# Mutating a minibinder against a treble-clef zinc-finger protein

The target is the elongation factor G-binding protein C-terminal treble-clef zinc-finger domain-containing protein from Actinomycetes.

Target sequence: MRPMTESEIRASFVNTSVRERKAITMPDAFDAIRWDRLDYLGWRDPKSPAIGYLVLAPAPDTRDDSGEGGGAEPTGIMLRAGAVPARTRPQCALCEDISLPNEVILFAARRAGAAGRKGDTVGTLICANFECSENVRRKPSSAMAGDDPERVRRLRIGALRERVARFVARVGEPVTR

Starting binder sequence: MLRILWRIAYAVFEQEGGYTVEEKKEIYREIIKIIDKWLKENPNDPEYEDYESLRAFVAFLLEMMNN

Computed backbone of the complex, before any changes:
Amino acid sequence: MRPMTESEIRASFVNTSVRERKAITMPDAFDAIRWDRLDYLGWRDPKSPAIGYLVLAPAPDTRDDSGEGGGAEPTGIMLRAGAVPARTRPQCALCEDISLPNEVILFAARRAGAAGRKGDTVGTLICANFECSENVRRKPSSAMAGDDPERVRRLRIGALRERVARFVARVGEPVTR
Amino acid sequence: MLRILWRIAYAVFEQEGGYTVEEKKEIYREIIKIIDKWLKENPNDPEYEDYESLRAFVAFLLEMMNN
Repeated sequence: MRPMTESEIRASFVNTSVRERKAITMPDAFDAIRWDRLDYLGWRDPKSPAIGYLVLAPAPDTRDDSGEGGGAEPTGIMLRAGAVPARTRPQCALCEDISLPNEVILFAARRAGAAGRKGDTVGTLICANFECSENVRRKPSSAMAGDDPERVRRLRIGALRERVARFVARVGEPVTR
Repeated sequence: MLRILWRIAYAVFEQEGGYTVEEKKEIYREIIKIIDKWLKENPNDPEYEDYESLRAFVAFLLEMMNN
């Protein structure tokens, strides 16, 4: 993921009021973020842990035939952390790590625009502290990887990126009937 | 029953385009009625707290859909 400034992050949010956008607290150790290891930026608000944030900045469009003409606009979404029922061990819907290496909870977001103001909400199960990029980069077991563990890692990273982009698109997508 | 109700509540919440907001709310209110009846009828059941937790989960989903 490309590095982002605090100003870019605040401006990227599509499902927040002006007041909510101003109240966003950046993650602790923001200046130490290893952007090259992230497929998205996710964090729990340090002041209000029931609030989460997810920011997606797709790769710049410099690899297309258009040259250096563009980069995808980043999209940030504000999330509400829910609980899962006791004794459930849900799998993260983004990284799909089968080893269940960390807590997974429901995060819900109001849709952008008028749909969200009417209560339209989307959500999914996500690693509670947004560990997804670490999870897909962890070395797979020999039984799972066979002879090509690096291929498995590349496939899991690509699948994570696609699922995150799809979830973010659901928040911004207008409801049609 | 516990796991089935959880899976239904989650699946209904995730269904894109399958239900309106009002239809989802109606389903969740019915799930809460089922849970509340079970809690009243089973006050000493070892799963009592698990059903309370499920009720809280469904109530959270319902709250997220309110204005």

All structures and binding effects described here come from computation, not measurement.

## Mutant 1: F60L/N66Y

Is F60L/N66Y an upgrade?

Prediction: No, a downgrade. In binder helix 3, F60 lies against target R80, A81, G82 and L106, while the backbone of binder N66 hydrogen-bonds to target R110. The mutant cannot be placed reliably on the target, so its contacts are unknown, and neither mutation can be blamed alone. The starting binder remains the parent sequence, the best so far and the basis for the next mutant.

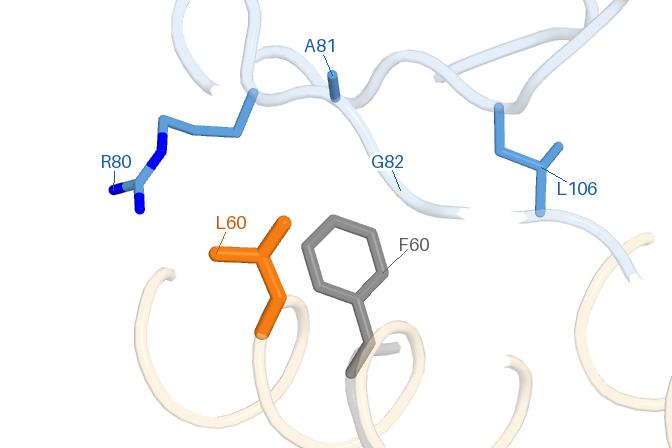
F60L near target R80, A81, G82 and L106, with the old side chain gray, the new one orange and target residues blue. Each close-up shows one of several predicted models, with close polar atoms joined by dashes; the description keeps to bonds found in a majority of the models.

## Mutant 2: F13I

What does F13I do to the strength of the complex?

Prediction: It strengthens it. In binder helix 1, isoleucine keeps the ring's contacts with target L106, V122 and G123, gives up T121, and adds a backbone-to-backbone hydrogen bond with G123. The smaller side chain may let the helix settle closer to this target strand. F13I is carried forward.

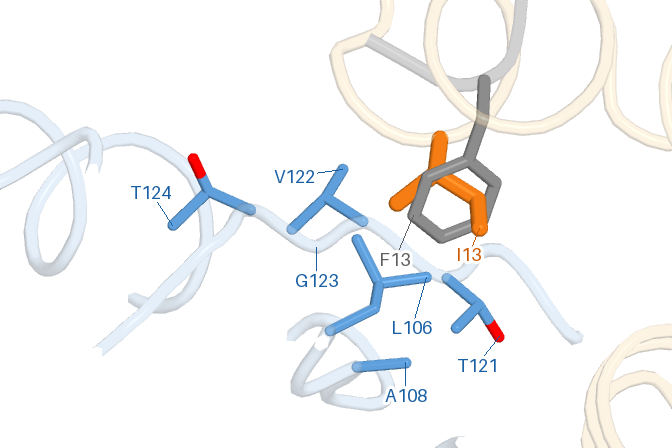
F13I beside target L106, A108 and T121 to T124.

## Mutant 3: S53L

Is S53L expected to be affinity-enhancing or affinity-reducing?

Prediction: Expected to be reducing. S53, in binder helix 3, only grazes target A83, and leucine does the same. The added hydrophobic bulk finds no new packing, though the contacts do not explain the decline. The parent sequence keeps serine.

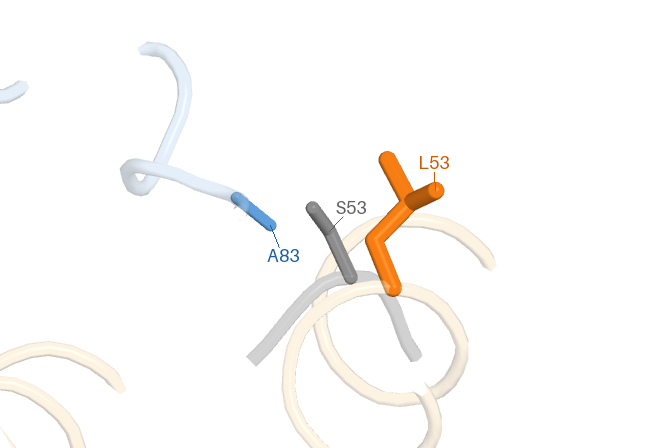
S53L near target A83.

## Mutant 4: L61M

Is L61M an upgrade?

Prediction: Yes, an upgrade. L61, in binder helix 3, scarcely reaches target A108, whereas methionine rests against L106, A108, T121 and V122. Its longer, unbranched chain probably fits across these strands better. Nearby, binder F57 gains target V84 and L125, although binder W6 and Y10 lose some contacts. L61M joins the parent sequence.

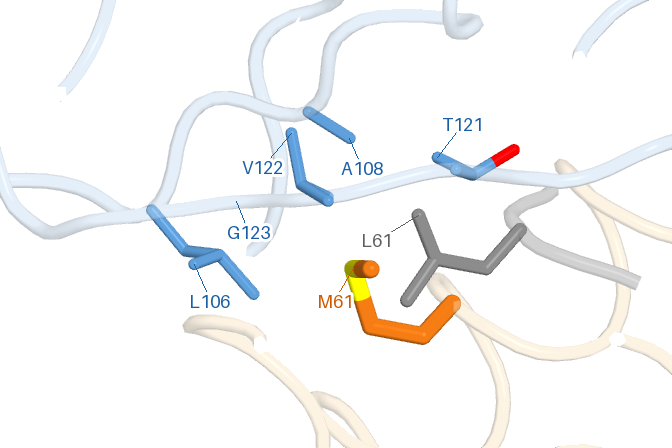
L61M with target L106, A108 and T121 to G123.

## Mutant 5: F60L

What does F60L alone do to the strength of the complex?

Prediction: Nothing notable. The binder's ring spans target R80, A81, G82, L106 and A108, and leucine retains only R80. New contacts from binder L2 to target R87, and from binder W6 to target T88 and L125, may compensate. This casts suspicion on N66Y in mutant 1, although that parent sequence differs. F60 stays.

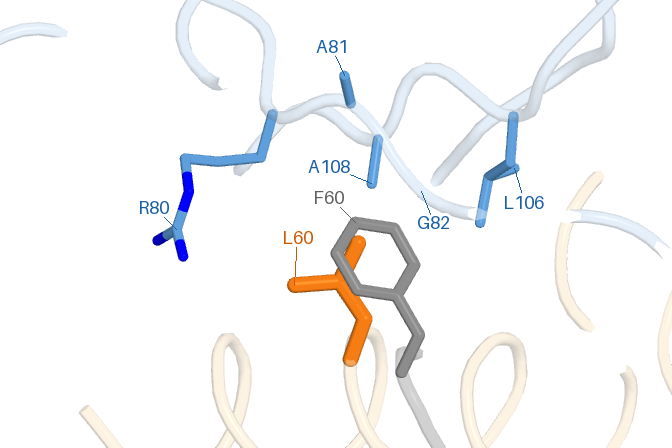
F60L against target R80 to G82, L106 and A108.

## Mutant 6: T20E

Is T20E expected to enhance or reduce affinity?

Prediction: Expected to reduce it. T20, in a binder loop, leans on target R177. Glutamate might seem a natural partner for arginine, but it hardly touches R177 and forms no salt bridge. The lost packing may outweigh a new hydrogen bond from binder Y10 to the target L125 backbone. T20E is dropped.

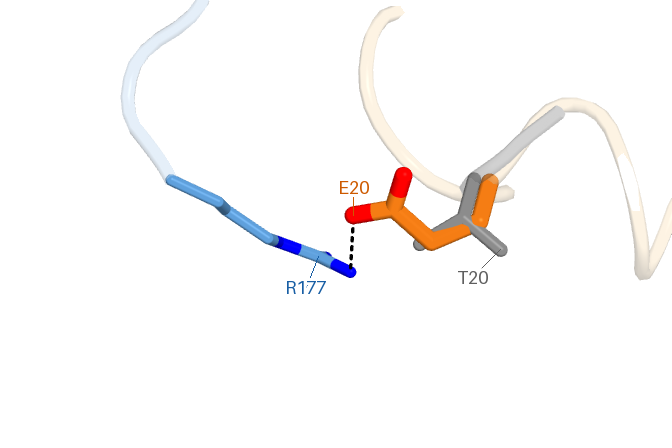
T20E near target R177.

## Mutant 7: F60E

Is F60E an upgrade?

Prediction: No, a large downgrade. Glutamate forms a salt bridge with target R80 but loses the ring's other contacts, and the binder shifts on the target. Binder F57 leaves target V84 and L125, and binder M61 leaves target L106. A charge pair seems a poor substitute for nonpolar cover over this patch. The parent sequence is unchanged.

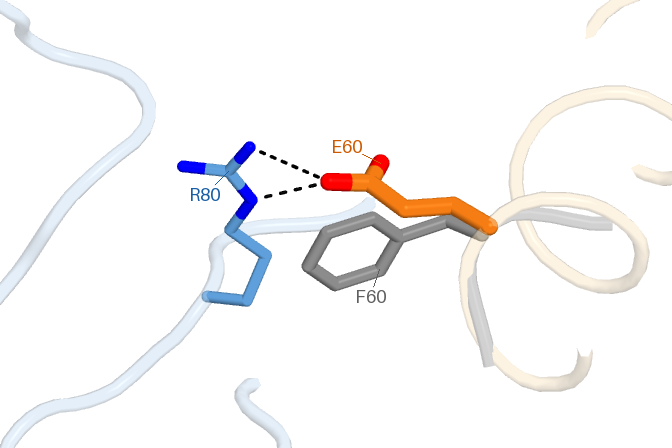
F60E beside target R80, with the old binder laid onto the new pose.

## Mutant 8: Q15G

What does Q15G do to the strength of the complex?

Prediction: It strengthens it. Q15, in the loop after binder helix 1, only brushes target R111 and V122, and glycine just brushes V122. Binder M61 gains target G123, while binder M64 loses target A108 and T121. These contacts offer no clear explanation, but glycine may let the loop turn with less strain. Q15G is carried forward.

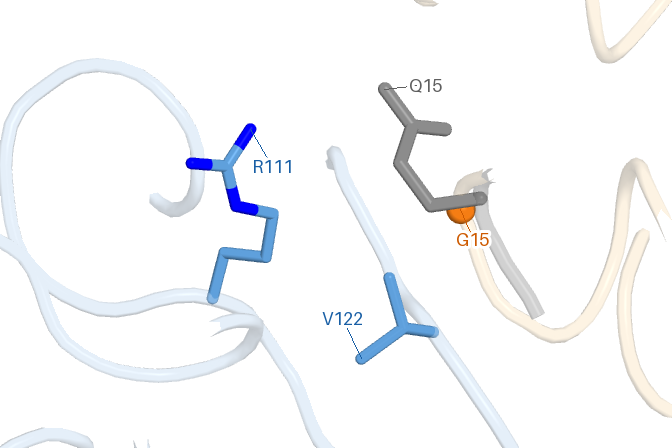
Q15G near target R111 and V122.

## Mutant 9: F60E

With binder G15 in place, is F60E expected to be affinity-enhancing or affinity-reducing?

Prediction: Expected to be strongly reducing. This time glutamate trades the ring's broad packing for no lasting target contact at all. The salt bridge between binder E49 and target R87 also disappears. Both glutamate mutants suggest that negative charge suits this site poorly, despite target R80 nearby. F60 is retained.

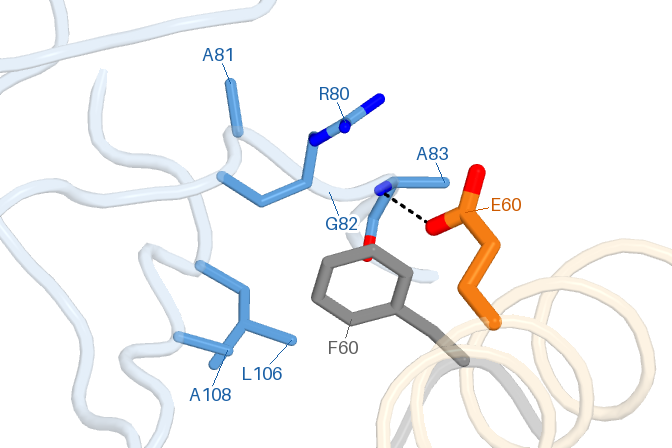
F60E with target R80 to A83, L106 and A108.

## Mutant 10: E49K

Is E49K an upgrade?

Prediction: No, more of a sidegrade. E49, in binder helix 3, touches target loop residue R87 and forms a salt bridge with it. Lysine instead puts two positive charges close together. The indifference to this reversal suggests that the bridge contributes little, perhaps because water screens it. The parent sequence keeps E49.

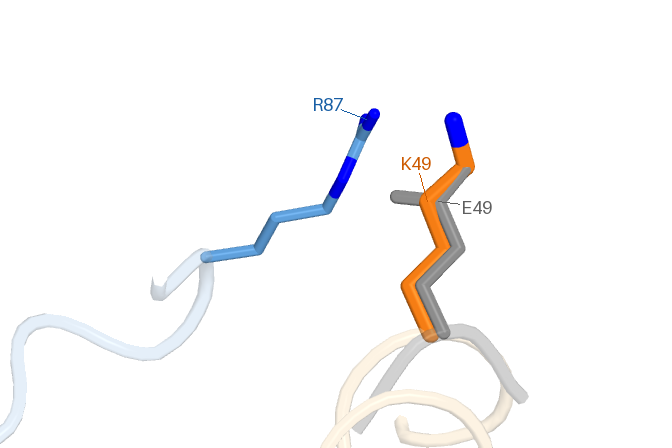
E49K beside target R87.

## Mutant 11: V21Q

What does V21Q do to the strength of the complex?

Prediction: Nothing of note. V21, in binder helix 2, sits against target K118 and D120. Glutamine keeps both contacts and hydrogen-bonds to the K118 backbone. That bond may only repay the cost of stripping water from the amide. V21Q is not kept.

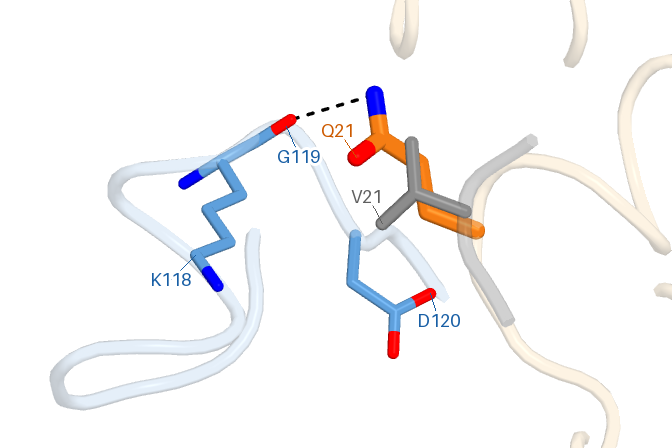
V21Q with target K118, G119 and D120.

## Mutant 12: K24I

Is K24I expected to enhance or reduce affinity?

Prediction: Expected to reduce it. K24, in binder helix 2, makes a salt bridge with target D120 and a hydrogen bond to the target T121 backbone. Isoleucine can supply neither and finds no stable contact, while binder V21 loses target K118. The lysine appears to tether helix 2 here, and it stays.

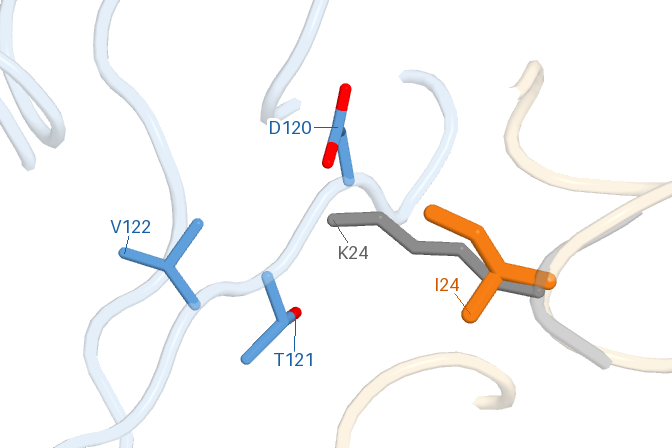
K24I near target D120, T121 and V122.

## Mutant 13: E14W/V21H

Is E14W/V21H an upgrade?

Prediction: No, a downgrade. E14, in binder helix 1, hydrogen-bonds to target T124 and, through its backbone, to target R170. Tryptophan loses those bonds and lies against target T124, R166 and F167. Binder H21 bonds to the backbones of target K118 and G119 but gives up valine's contact with D120. Either mutation could be responsible, and neither is kept.

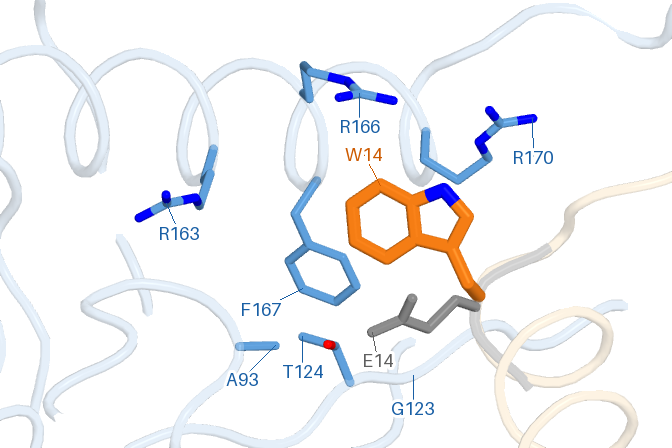
E14W among target residues including T124, R166, F167 and R170.

## Mutant 14: E14K/F57M

What does E14K/F57M do to the strength of the complex?

Prediction: It strengthens it. Binder K14 loses glutamate's hydrogen bonds and only skims target V122 to T124 and R170. In binder helix 3, M57 keeps target L106 and exchanges L125 for V84. Binder W6 now reaches target L125, and binder Y10 hydrogen-bonds to target T124 and the L125 backbone. Better seating of helix 1 may explain the gain, but neither mutation can be credited alone. Both are carried forward.

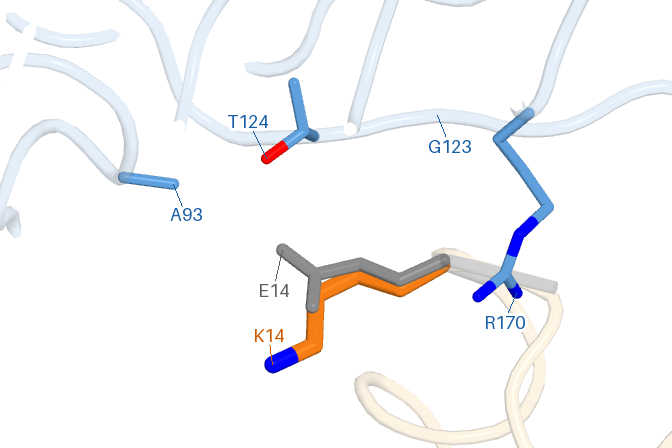
E14K near target A93, G123, T124 and R170.

## Mutant 15: K14S/M57F

Is K14S/M57F expected to be affinity-enhancing or affinity-reducing?

Prediction: Expected to be reducing. Binder S14, like lysine, makes only glancing contact. The restored F57 adds target L125 to V84 and L106, while binder W6 loses L125, hinting that the rings compete. Hydrogen bonds from binder Y10 to target T124 and binder G15 to target R170 also vanish. The two mutations' effects cannot be separated, and both are dropped.

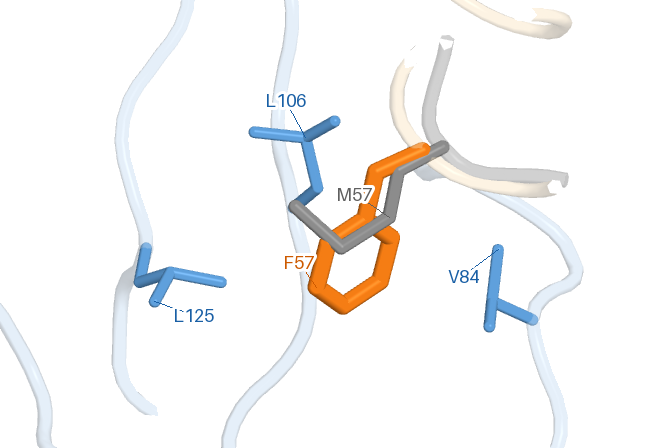
M57F against target V84, L106 and L125.

## The best design: F13I/E14K/Q15G/F57M/L61M

Mutant 14 ranks highest and is predicted to bind far better than the starting binder, with a confidently modelled interface.

Final sequence: MLRILWRIAYAVIKGEGGYTVEEKKEIYREIIKIIDKWLKENPNDPEYEDYESLRAMVAFMLEMMNN

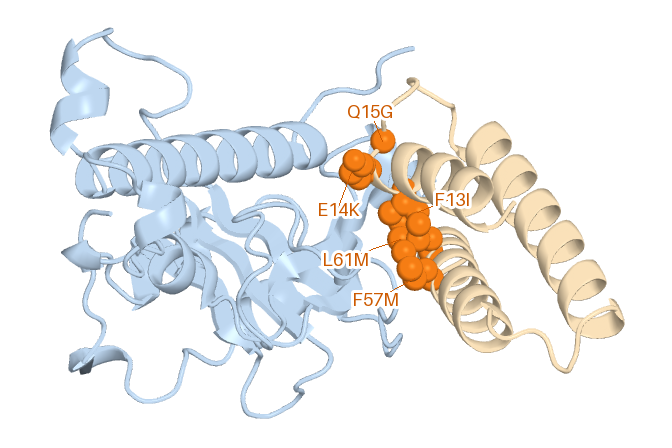
The final complex, with the target pale blue, the binder pale orange and side chains that differ from the start as orange spheres.

## What this target wants from a binder

The predictions favor a nonpolar face on binder helix 3, with M57, F60, M61 and M64 covering the target surface around V84, L106 and A108. Position 61 does better with flexible methionine than with leucine. Position 60 accepts phenylalanine or leucine, and M57 is supported only together with K14.

Along target G123 to L125, they favor compact isoleucine at binder position 13, with packing from binder W6 and hydrogen bonds from Y10. Glycine suits the binder loop at 15, and lysine at 24 complements target D120. Binder positions 21 and 49 tolerate glutamine and lysine respectively.

Above all, the predictions argue against glutamate at binder position 60. They also disfavor K24I, T20E and S53L, and they suggest that a new salt bridge or hydrogen bond is no guarantee of tighter binding.